The target is the reactive intermediate/imine deaminase of Salmonella.

Target sequence: MNVIINSPDAPAAVGPYVQAVKANGFIFVSGCIPLEPETNTLCPGGIKEQTRRVMMNLQAVLNADGLKFSHIVKTTCFIRDMNEFPEFNEVYESFFNGQFPARSCIEVCRLPRDALVEIEAIVSQ

Starting nanobody, numbered sequentially along its chain: QVQLVESGGGLVQVGGSLRLSCVVSGSTFSNQPVGWYRQAPGKRREMVADIFGASVPVYAGSVKGRFTISRDNAKKTSYLQMNNVKPEDTGVYYCRLGADDPYWGQGTQVTVSS

A model of the two together, with the target as the first chain:
């Protein structure tokens, strides 16, 4: 049986998806974009500010099931400009305390709301 | 046991300056992000400033250009320099250590008066 995870501290799902689904010991987290949770509007600023917002939104989803970044086994990161990868990476890595998940990072032409970054995650307990 | 102790809060006049300090004990300070957050009465706690990695500061739009976050790893201390303060800066300021299971201080009150 699949369990839907919903956090009031992360941007509400506004389409045909949920924030995360728990199944067979894994949690599949929908791609987080840098929306402010209260207003569902894009976080202002560049790649540093938006990456922080995405990581905080991801954290809120994890916290809803009592989980931490150390439980993430895989991330897939979508960024608008690979030239900004060093700044993205510096913010991203600070959330893992040196214990990193598997990762793919790719440059994309466009993200929802014209976001600079989107991250999805697979989590294991 | 990790402890975070804020200091430097108090009463300050509009346009004035304050410097907040957060001394950390019981943790390896230098490898963790540090931040300052604030909470006004009846409002949610909000980010004011964060440092990620070696020197990547992020600021709330409302304080950019006026506030500066810094850290001294040798003293295990983070600082928030508040310049040109405004009435909306009034609130309890909390320091934060870490991202993935953060530690919080008890808070220090900042009151901006005209």
């Amino acid at each position: 049986m699949n369990v839907i995870i919903n956090s009031p501290d992360a941007p509400a799902a506004v389409g045909p998806y949920v924030q995360a689904v728990k199944a067979n010991g894994f949690i599949f987290v929908s791609g987080c974009i840098p929306l402010e949770p209260e207003t569902n509007t894009l976080c202002p600023g560049g790649i540093k500010e938006q990456t922080r917002r995405v990581m905080m939104n991801l954290q809120a989803v994890l916290n809803a099931d009592g989980l931490k970044f150390s439980h993430i086994v895989k991330t897939t990161c979508f960024i608008r400009d690979m030239n900004e990868f060093p700044e993205f990476n510096e913010v991203y890595e600070s959330f893992f305390n040196g214990q990193f998940p598997a990762r793919s990072c790719i440059e994309v032409c466009r993200l929802p709301r014209d976001a600079l970054v989107e991250i999805e995650a697979i989590v294991s307990q | 046991q990790v402890q975070l102790v804020e200091s430097g809060g108090g009463l300050v006049q509009v346009g004035g300056s304050l410097r907040l300090s957060c001394v950390v004990s019981g943790s390896t300070f230098s490898n963790q992000p540090v931040g300052w957050y604030r909470q006004a009465p009846g409002k949610r706690r909000e980010m004011v400033a964060d440092i990620f990695g070696a020197s990547v500061p992020v600021y709330a739009g409302s304080v950019k250009g006026r506030f500066t976050i810094s850290r001294d790893n040798a003293k295990k201390t983070s600082y928030l320099q508040m310049n040109n303060v405004k009435p909306e800066d009034t609130g309890v300021y909390y320091c934060r250590l870490g991202a993935d299971d953060p530690y919080w201080g008890q808070g220090t009150q900042v009151t901006v008066s005209s």

Every structure and every change in binding described here comes from computation, not measurement.

Problem: What does Val56Ile, in the binder's CDR2 loop, do to binding?

Solution: It is predicted to diminish binding. Val56 rests against target Lys48, whereas the isoleucine variant cannot be placed reliably on the target. The site may lack room for an extra carbon. The starting design remains the reference, the best design so far, on which each step builds.

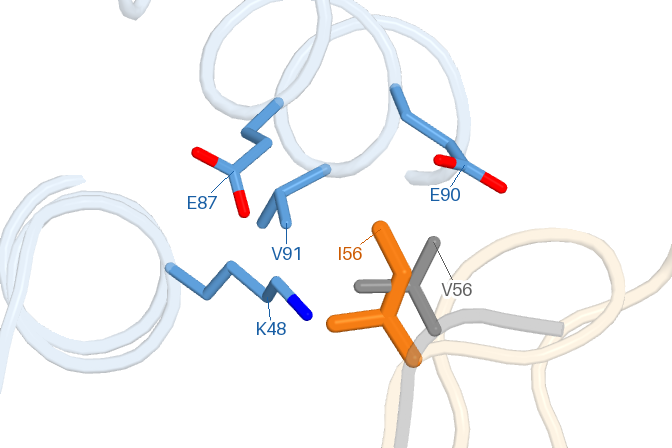
Val56Ile, with the old side chain in gray, the new in orange, and target Lys48, Glu87, Glu90 and Val91 in blue. Here and below, any dashes link polar atoms that lie close in one sampled model; some don't hold up in repeat predictions, and the text doesn't count them.

Problem: How does Val56Thr fare at the same position?

Solution: Predicted binding is greatly diminished, and no dependable structure emerges. Threonine has valine's shape but trades a methyl for a hydroxyl, which suggests that the contact with target Lys48 needs a nonpolar partner. Valine stays.

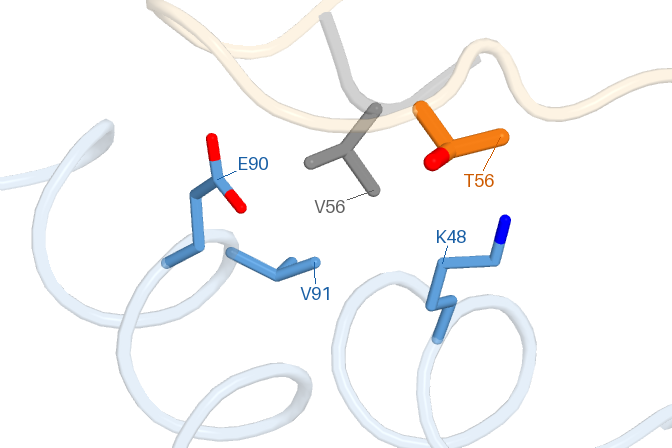
Val56Thr, overlaid on the reference pose, near target Lys48, Glu90 and Val91.

Problem: What follows from Pro33Ile in CDR1?

Solution: This substitution is predicted to boost binding greatly. Proline touches only target Ser94, while isoleucine also reaches Phe95, probably covering more hydrophobic surface. Elsewhere, binder Val58 gains contact with target Arg52, and binder Arg96 leaves target Met56. The variant becomes the reference.

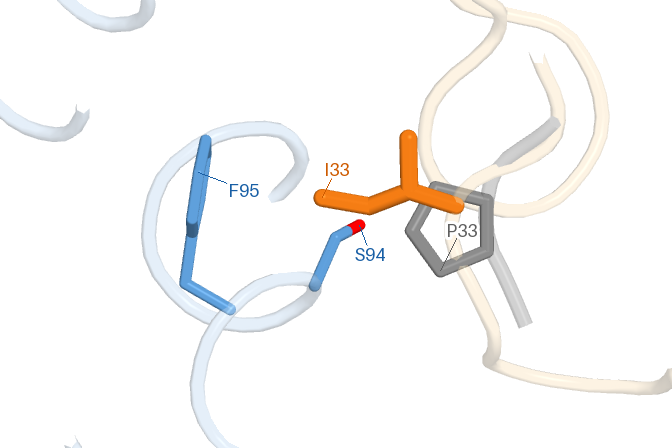
Pro33Ile beside target Ser94 and Phe95.

Problem: How does binding respond to Ala54Ser in CDR2?

Solution: It is expected to diminish, so alanine is retained. Both residues hydrogen-bond to target Glu90 through their backbone. The added hydroxyl finds no target partner, but the contacts do not explain the loss.

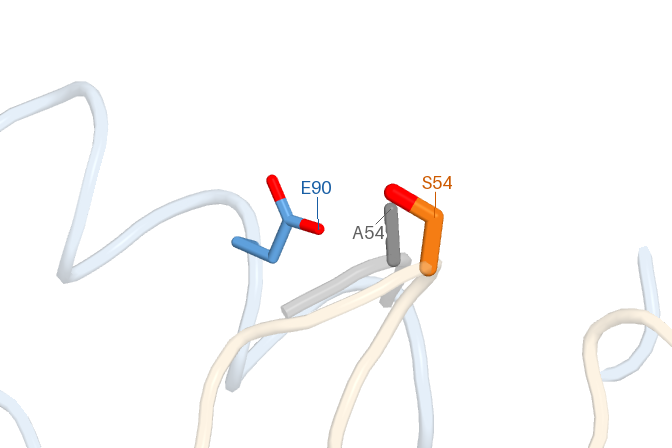
Ala54Ser next to target Glu90.

Problem: What happens when Gln32Leu in CDR1 accompanies Pro57Ala in CDR2?

Solution: Together they are predicted to boost binding. Leu32 settles against target Asn97, which glutamine only grazed, and Ala57 preserves the backbone hydrogen bond to target Lys48. Binder Asn31 now bonds to Asn97, and binder Val56 and Ala99 reach target Glu87 and Phe69, respectively, although binder Tyr37 loses its bond to target Arg52. This step cannot divide the credit, and both substitutions enter the reference.

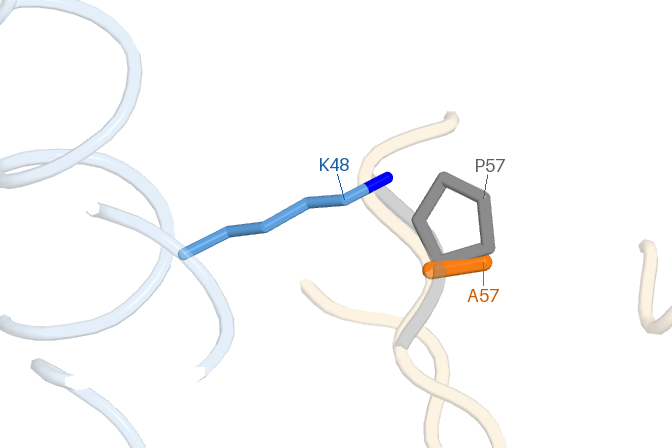
Pro57Ala beside target Lys48.

Problem: What is the effect of Asn31Gly in CDR1?

Solution: Predicted binding is essentially unchanged. Glycine gives up the hydrogen bond to target Asn97 and only brushes target Ser94, which also loses its bond to the backbone of binder Gly53. These bonds may add little, perhaps because water can replace them. The reference stands.

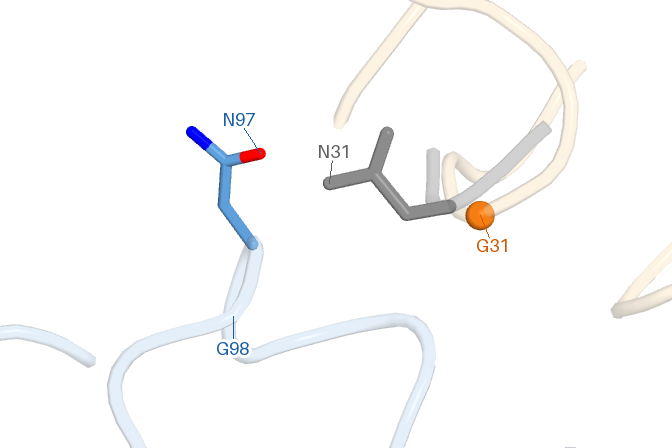
Asn31Gly near target Asn97 and Gly98.

Problem: How does the design fare with Asp50Ser in CDR2?

Solution: The substitution is predicted to diminish binding. Asp50 forms a salt bridge with target Arg52, while the short, neutral serine makes no lasting target contact. Binder Met47 also leaves Arg52. New contacts elsewhere apparently cannot replace the charge pair, and aspartate stays.

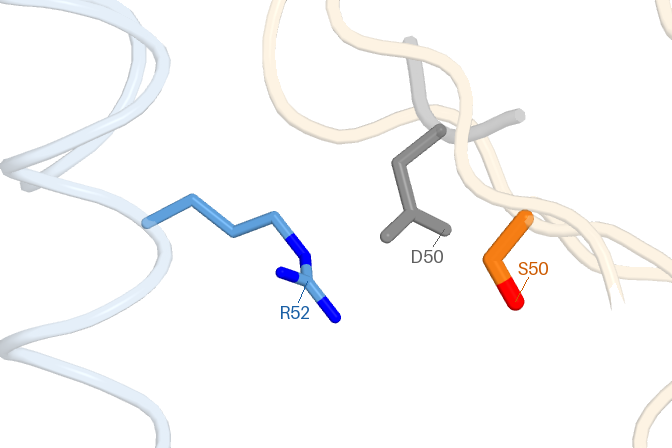
Asp50Ser with target Arg52.

Problem: What do Gly53Ser and Ala57Gly, both in CDR2, do together?

Solution: They diminish computed binding, and the pair is set aside. Ser53 hydrogen-bonds to target Glu93, replacing glycine's backbone bond to target Ser94. Gly57 loses the backbone bond to target Lys48, and binder Phe52 and Val56 part from target Phe95 and Glu87, respectively. A flexible glycine at 57 could loosen the loop, though this step alone cannot assign blame.

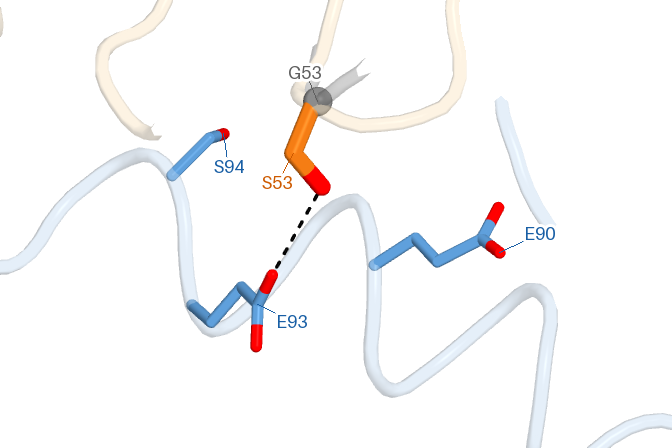
Gly53Ser among target Glu90, Glu93 and Ser94.

Problem: What if Ile33Pro restores the original residue at this CDR1 position?

Solution: Binding is predicted to diminish. Proline keeps contact with target Ser94 but no longer reaches Phe95. Although binder Tyr37 regains its bond to target Arg52, the reversal supports the idea that packing against the Phe95 ring matters. Isoleucine remains.

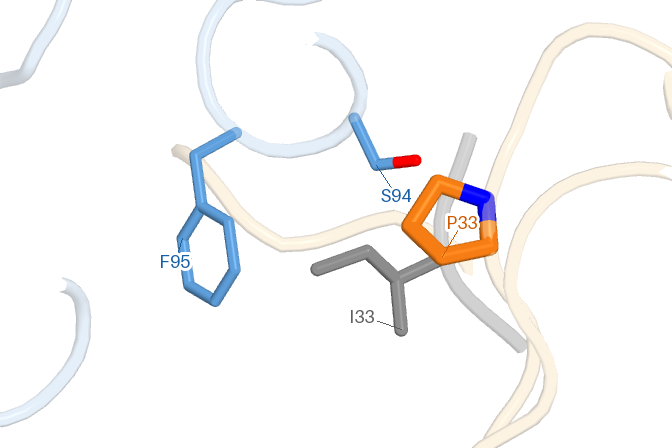
Ile33Pro beside target Ser94 and Phe95.

Problem: What does Arg96Tyr do at the base of CDR3?

Solution: It sharply diminishes predicted binding and is discarded. Arg96 only skims target Gln59, and the tyrosine variant has no trustworthy placement, so the contacts leave the loss unexplained. A rigid ring might disturb the loop.

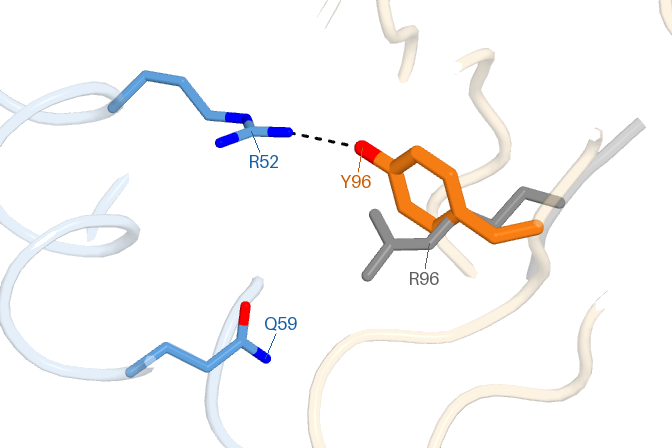
Arg96Tyr near target Arg52 and Gln59.

Problem: How does the combination of Ile33Pro in CDR1 and Ala57Pro in CDR2 perform?

Solution: Modelled binding is greatly diminished, and the reference holds. The binder shifts, leaving Pro33 scarcely touching target Ser94 and Pro57 without the backbone bond to target Lys48. The loss exceeds that from Ile33Pro alone, suggesting that alanine suits position 57 better than rigid proline in this setting.

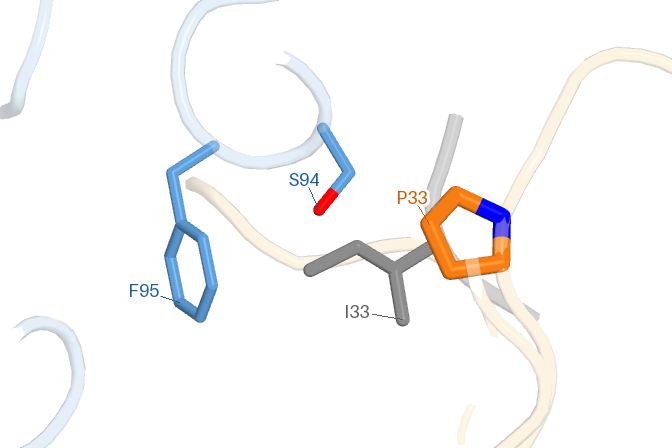
Ile33Pro, from the paired substitution, with target Ser94 and Phe95.

Problem: What comes of Ile33Val with Ala57Glu at those same positions?

Solution: The pair is predicted to diminish binding and is not kept. Glu57 retains the backbone bond to target Lys48, but Val33 misses target Phe95 and hardly meets Ser94. Valine's shorter reach is a plausible cause, though glutamate may contribute.

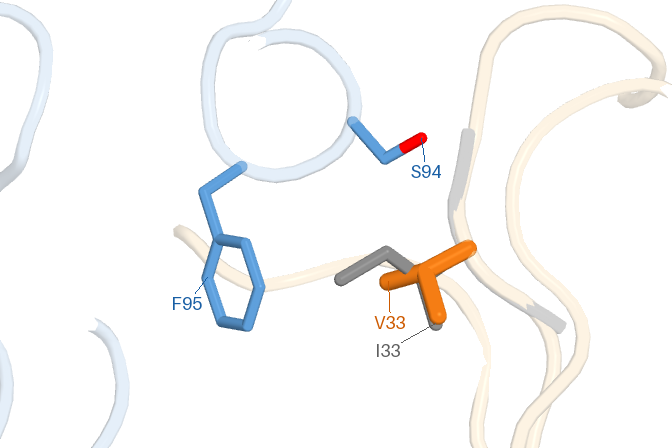
Ile33Val next to target Ser94 and Phe95.

Problem: How does Asn31Arg in CDR1 affect binding?

Solution: The prediction is about level with the reference, which is retained. Arginine loses the hydrogen bond to target Asn97 and makes only glancing contact with target Ser94. With both tiny glycine and long, charged arginine tolerated, this side chain seems to matter little.

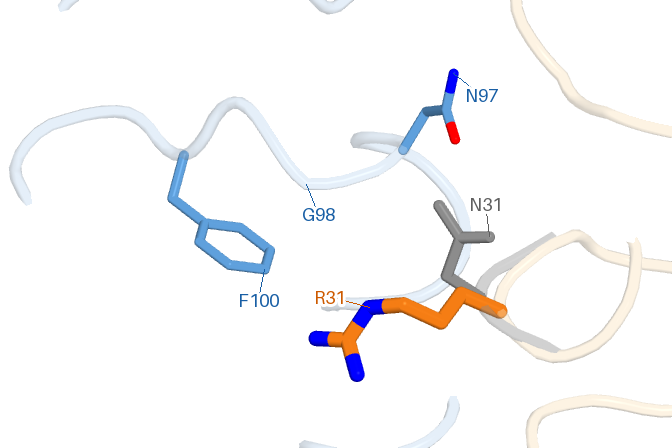
Asn31Arg near target Asn97, Gly98 and Phe100.

Problem: What results from Phe52Asn and Val56Phe in CDR2?

Solution: They are predicted to diminish binding severely. Phe52 lies against target Arg52, Val91, Ser94 and Phe95, and asparagine trades all this for a hydrogen bond to target Glu90. The binder shifts, with Phe56 keeping target Lys48 but exchanging Glu87 and Glu90 for Glu49 and Val91. A ring at 56 apparently cannot stand in for one at 52. Neither substitution is kept.

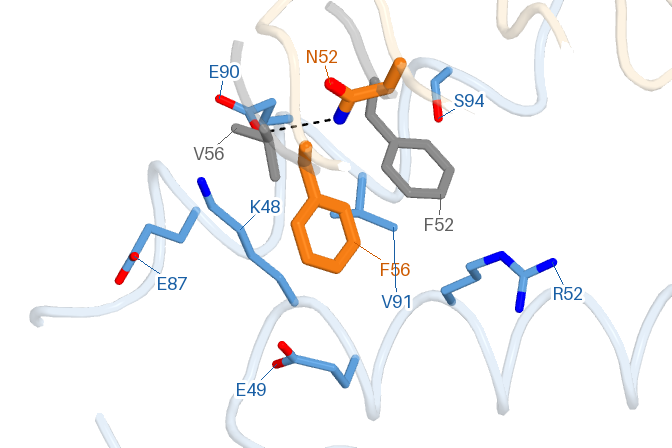
Phe52Asn and Val56Phe among target Lys48, Glu49, Arg52, Glu87, Glu90, Val91 and Ser94.

Problem: How do Asp50Gly in CDR2 and Asp100Val in CDR3 fare together?

Solution: Expected binding diminishes steeply, so both aspartates stay. In the reference, Asp50 pairs with target Arg52, while Asp100 lies against target Lys68 and Phe69 and hydrogen-bonds to the backbone of Phe69 and Ser70. Neither replacement offers a side chain for such polar bonds, a likely cause, although the variant's placement is uncertain.

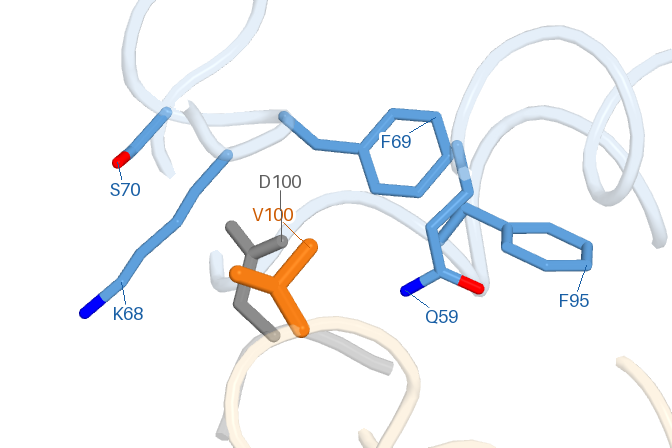
Asp100Val, overlaid on the reference pose, with target Gln59, Lys68, Phe69, Ser70 and Phe95.

Problem: What about Phe52Ile in CDR2 with Asp100Glu in CDR3?

Solution: Binding is computed to diminish greatly, and no reliable complex emerges. Isoleucine is hydrophobic but lacks the broad ring that covers target Val91 and Phe95. Glutamate keeps the charge but may overshoot the target backbone at Phe69 and Ser70. Either could be responsible, and both are dropped.

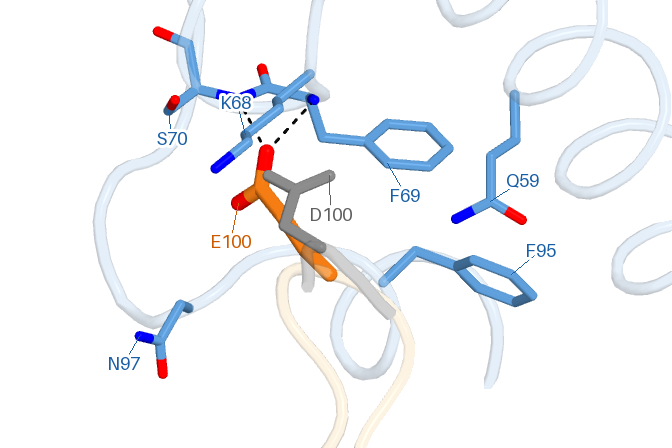
Asp100Glu near target Gln59, Lys68, Phe69, Ser70, Phe95 and Asn97.

Problem: What happens with Phe52Pro and Val56His in CDR2?

Solution: This pair strongly diminishes predicted binding and is left behind. Of the ring's target partners, Pro52 keeps only Val91. His56 still touches target Lys48 and bonds to Glu49, but leaves Glu87 and Glu90, while binder Ala57 loses its bond to Lys48. Lost packing probably outweighs the new polar contacts, with each substitution's share unknown.

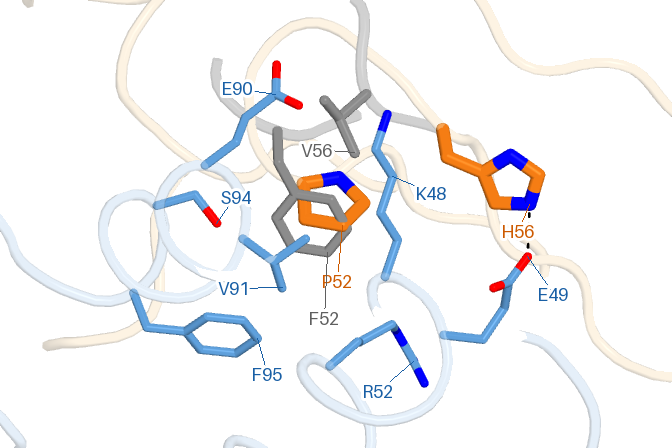
Phe52Pro and Val56His among target Lys48, Glu49, Arg52, Glu90, Val91, Ser94 and Phe95.

Problem: What does Gly53Ser in CDR2 do by itself?

Solution: It is predicted to boost binding and joins the reference. Serine keeps the backbone bond to target Ser94 while touching and hydrogen-bonding to target Glu93. Binder Ile33 gains a backbone bond to Ser94, as do binder Ser55 and Val56 to target Glu90, although binder Asn31 releases target Asn97. The earlier loss with Gly53Ser and Ala57Gly therefore points to the glycine at 57.

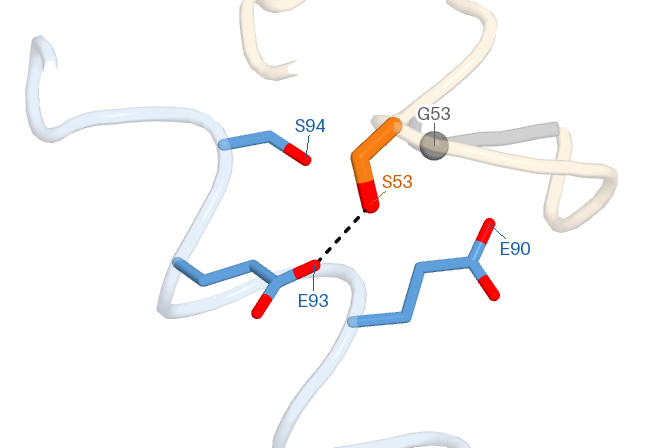
Gly53Ser beside target Glu90, Glu93 and Ser94.

Problem: How does binding respond to Ile33Val in CDR1 with Asp50Thr in CDR2?

Solution: It is predicted to diminish greatly, leaving the reference in place. The variant cannot be positioned with confidence. Valine may fall short of target Phe95, and neutral threonine cannot form the salt bridge with target Arg52, but their effects are not separated here.

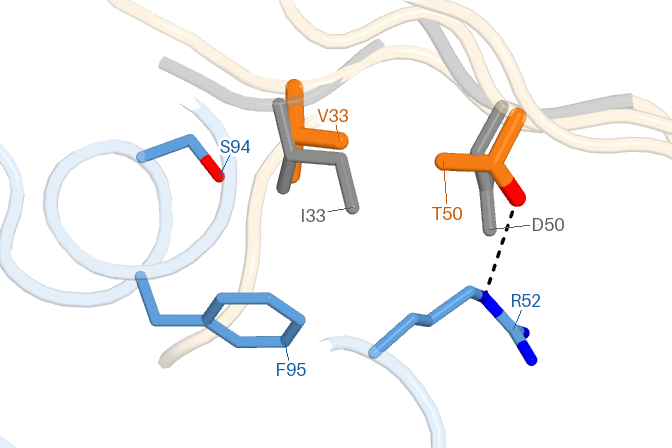
Ile33Val and Asp50Thr with target Arg52, Ser94 and Phe95.

The best design overall carries Gln32Leu, Pro33Ile, Gly53Ser and Pro57Ala, and is predicted to bind far better than the starting nanobody.

Final sequence: QVQLVESGGGLVQVGGSLRLSCVVSGSTFSNLIVGWYRQAPGKRREMVADIFSASVAVYAGSVKGRFTISRDNAKKTSYLQMNNVKPEDTGVYYCRLGADDPYWGQGTQVTVSS

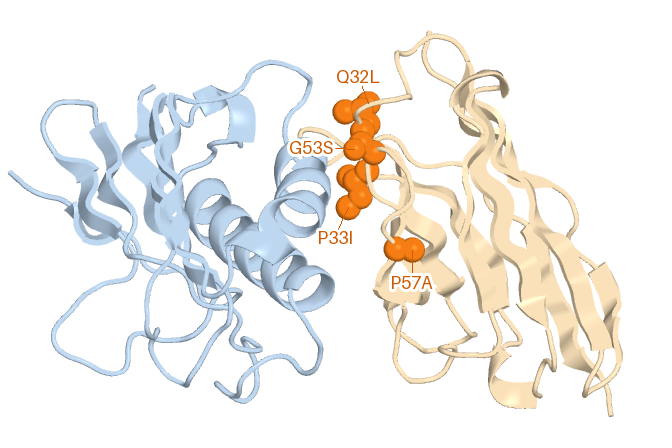
The whole final complex, with the target in pale blue, the binder in pale orange, and side chains that differ from the start as orange spheres.

For this target, the predictions favor hydrophobic packing on the helix bearing Val91, Ser94 and Phe95. The binder supplies it through isoleucine at 33, long enough to reach Phe95, and an aromatic ring at 52, though Phe52 is replaced only in paired substitutions. Small, nonpolar valine is preferred at 56, between target Lys48, Glu87 and Glu90.

Around this core, the predictions favor binder Asp50 opposite target Arg52, binder Ser53 bonding to target Glu93, and binder Ala57 holding target Lys48 through its backbone. Binder Leu32 covers target Asn97, though its own contribution is not isolated. In CDR3, Asp100 bonds to the target backbone at Phe69 and Ser70, and the untested Asp101 pairs with target Lys68. Binder position 31 appears tolerant.

The predictions argue against proline at binder position 33, proline or glycine at 57, a larger or more polar residue at 56, serine at 54, tyrosine at 96 and removal of the charge at 50. Paired substitutions also warn against shortening Ile33, giving up the ring at 52 or altering Asp100.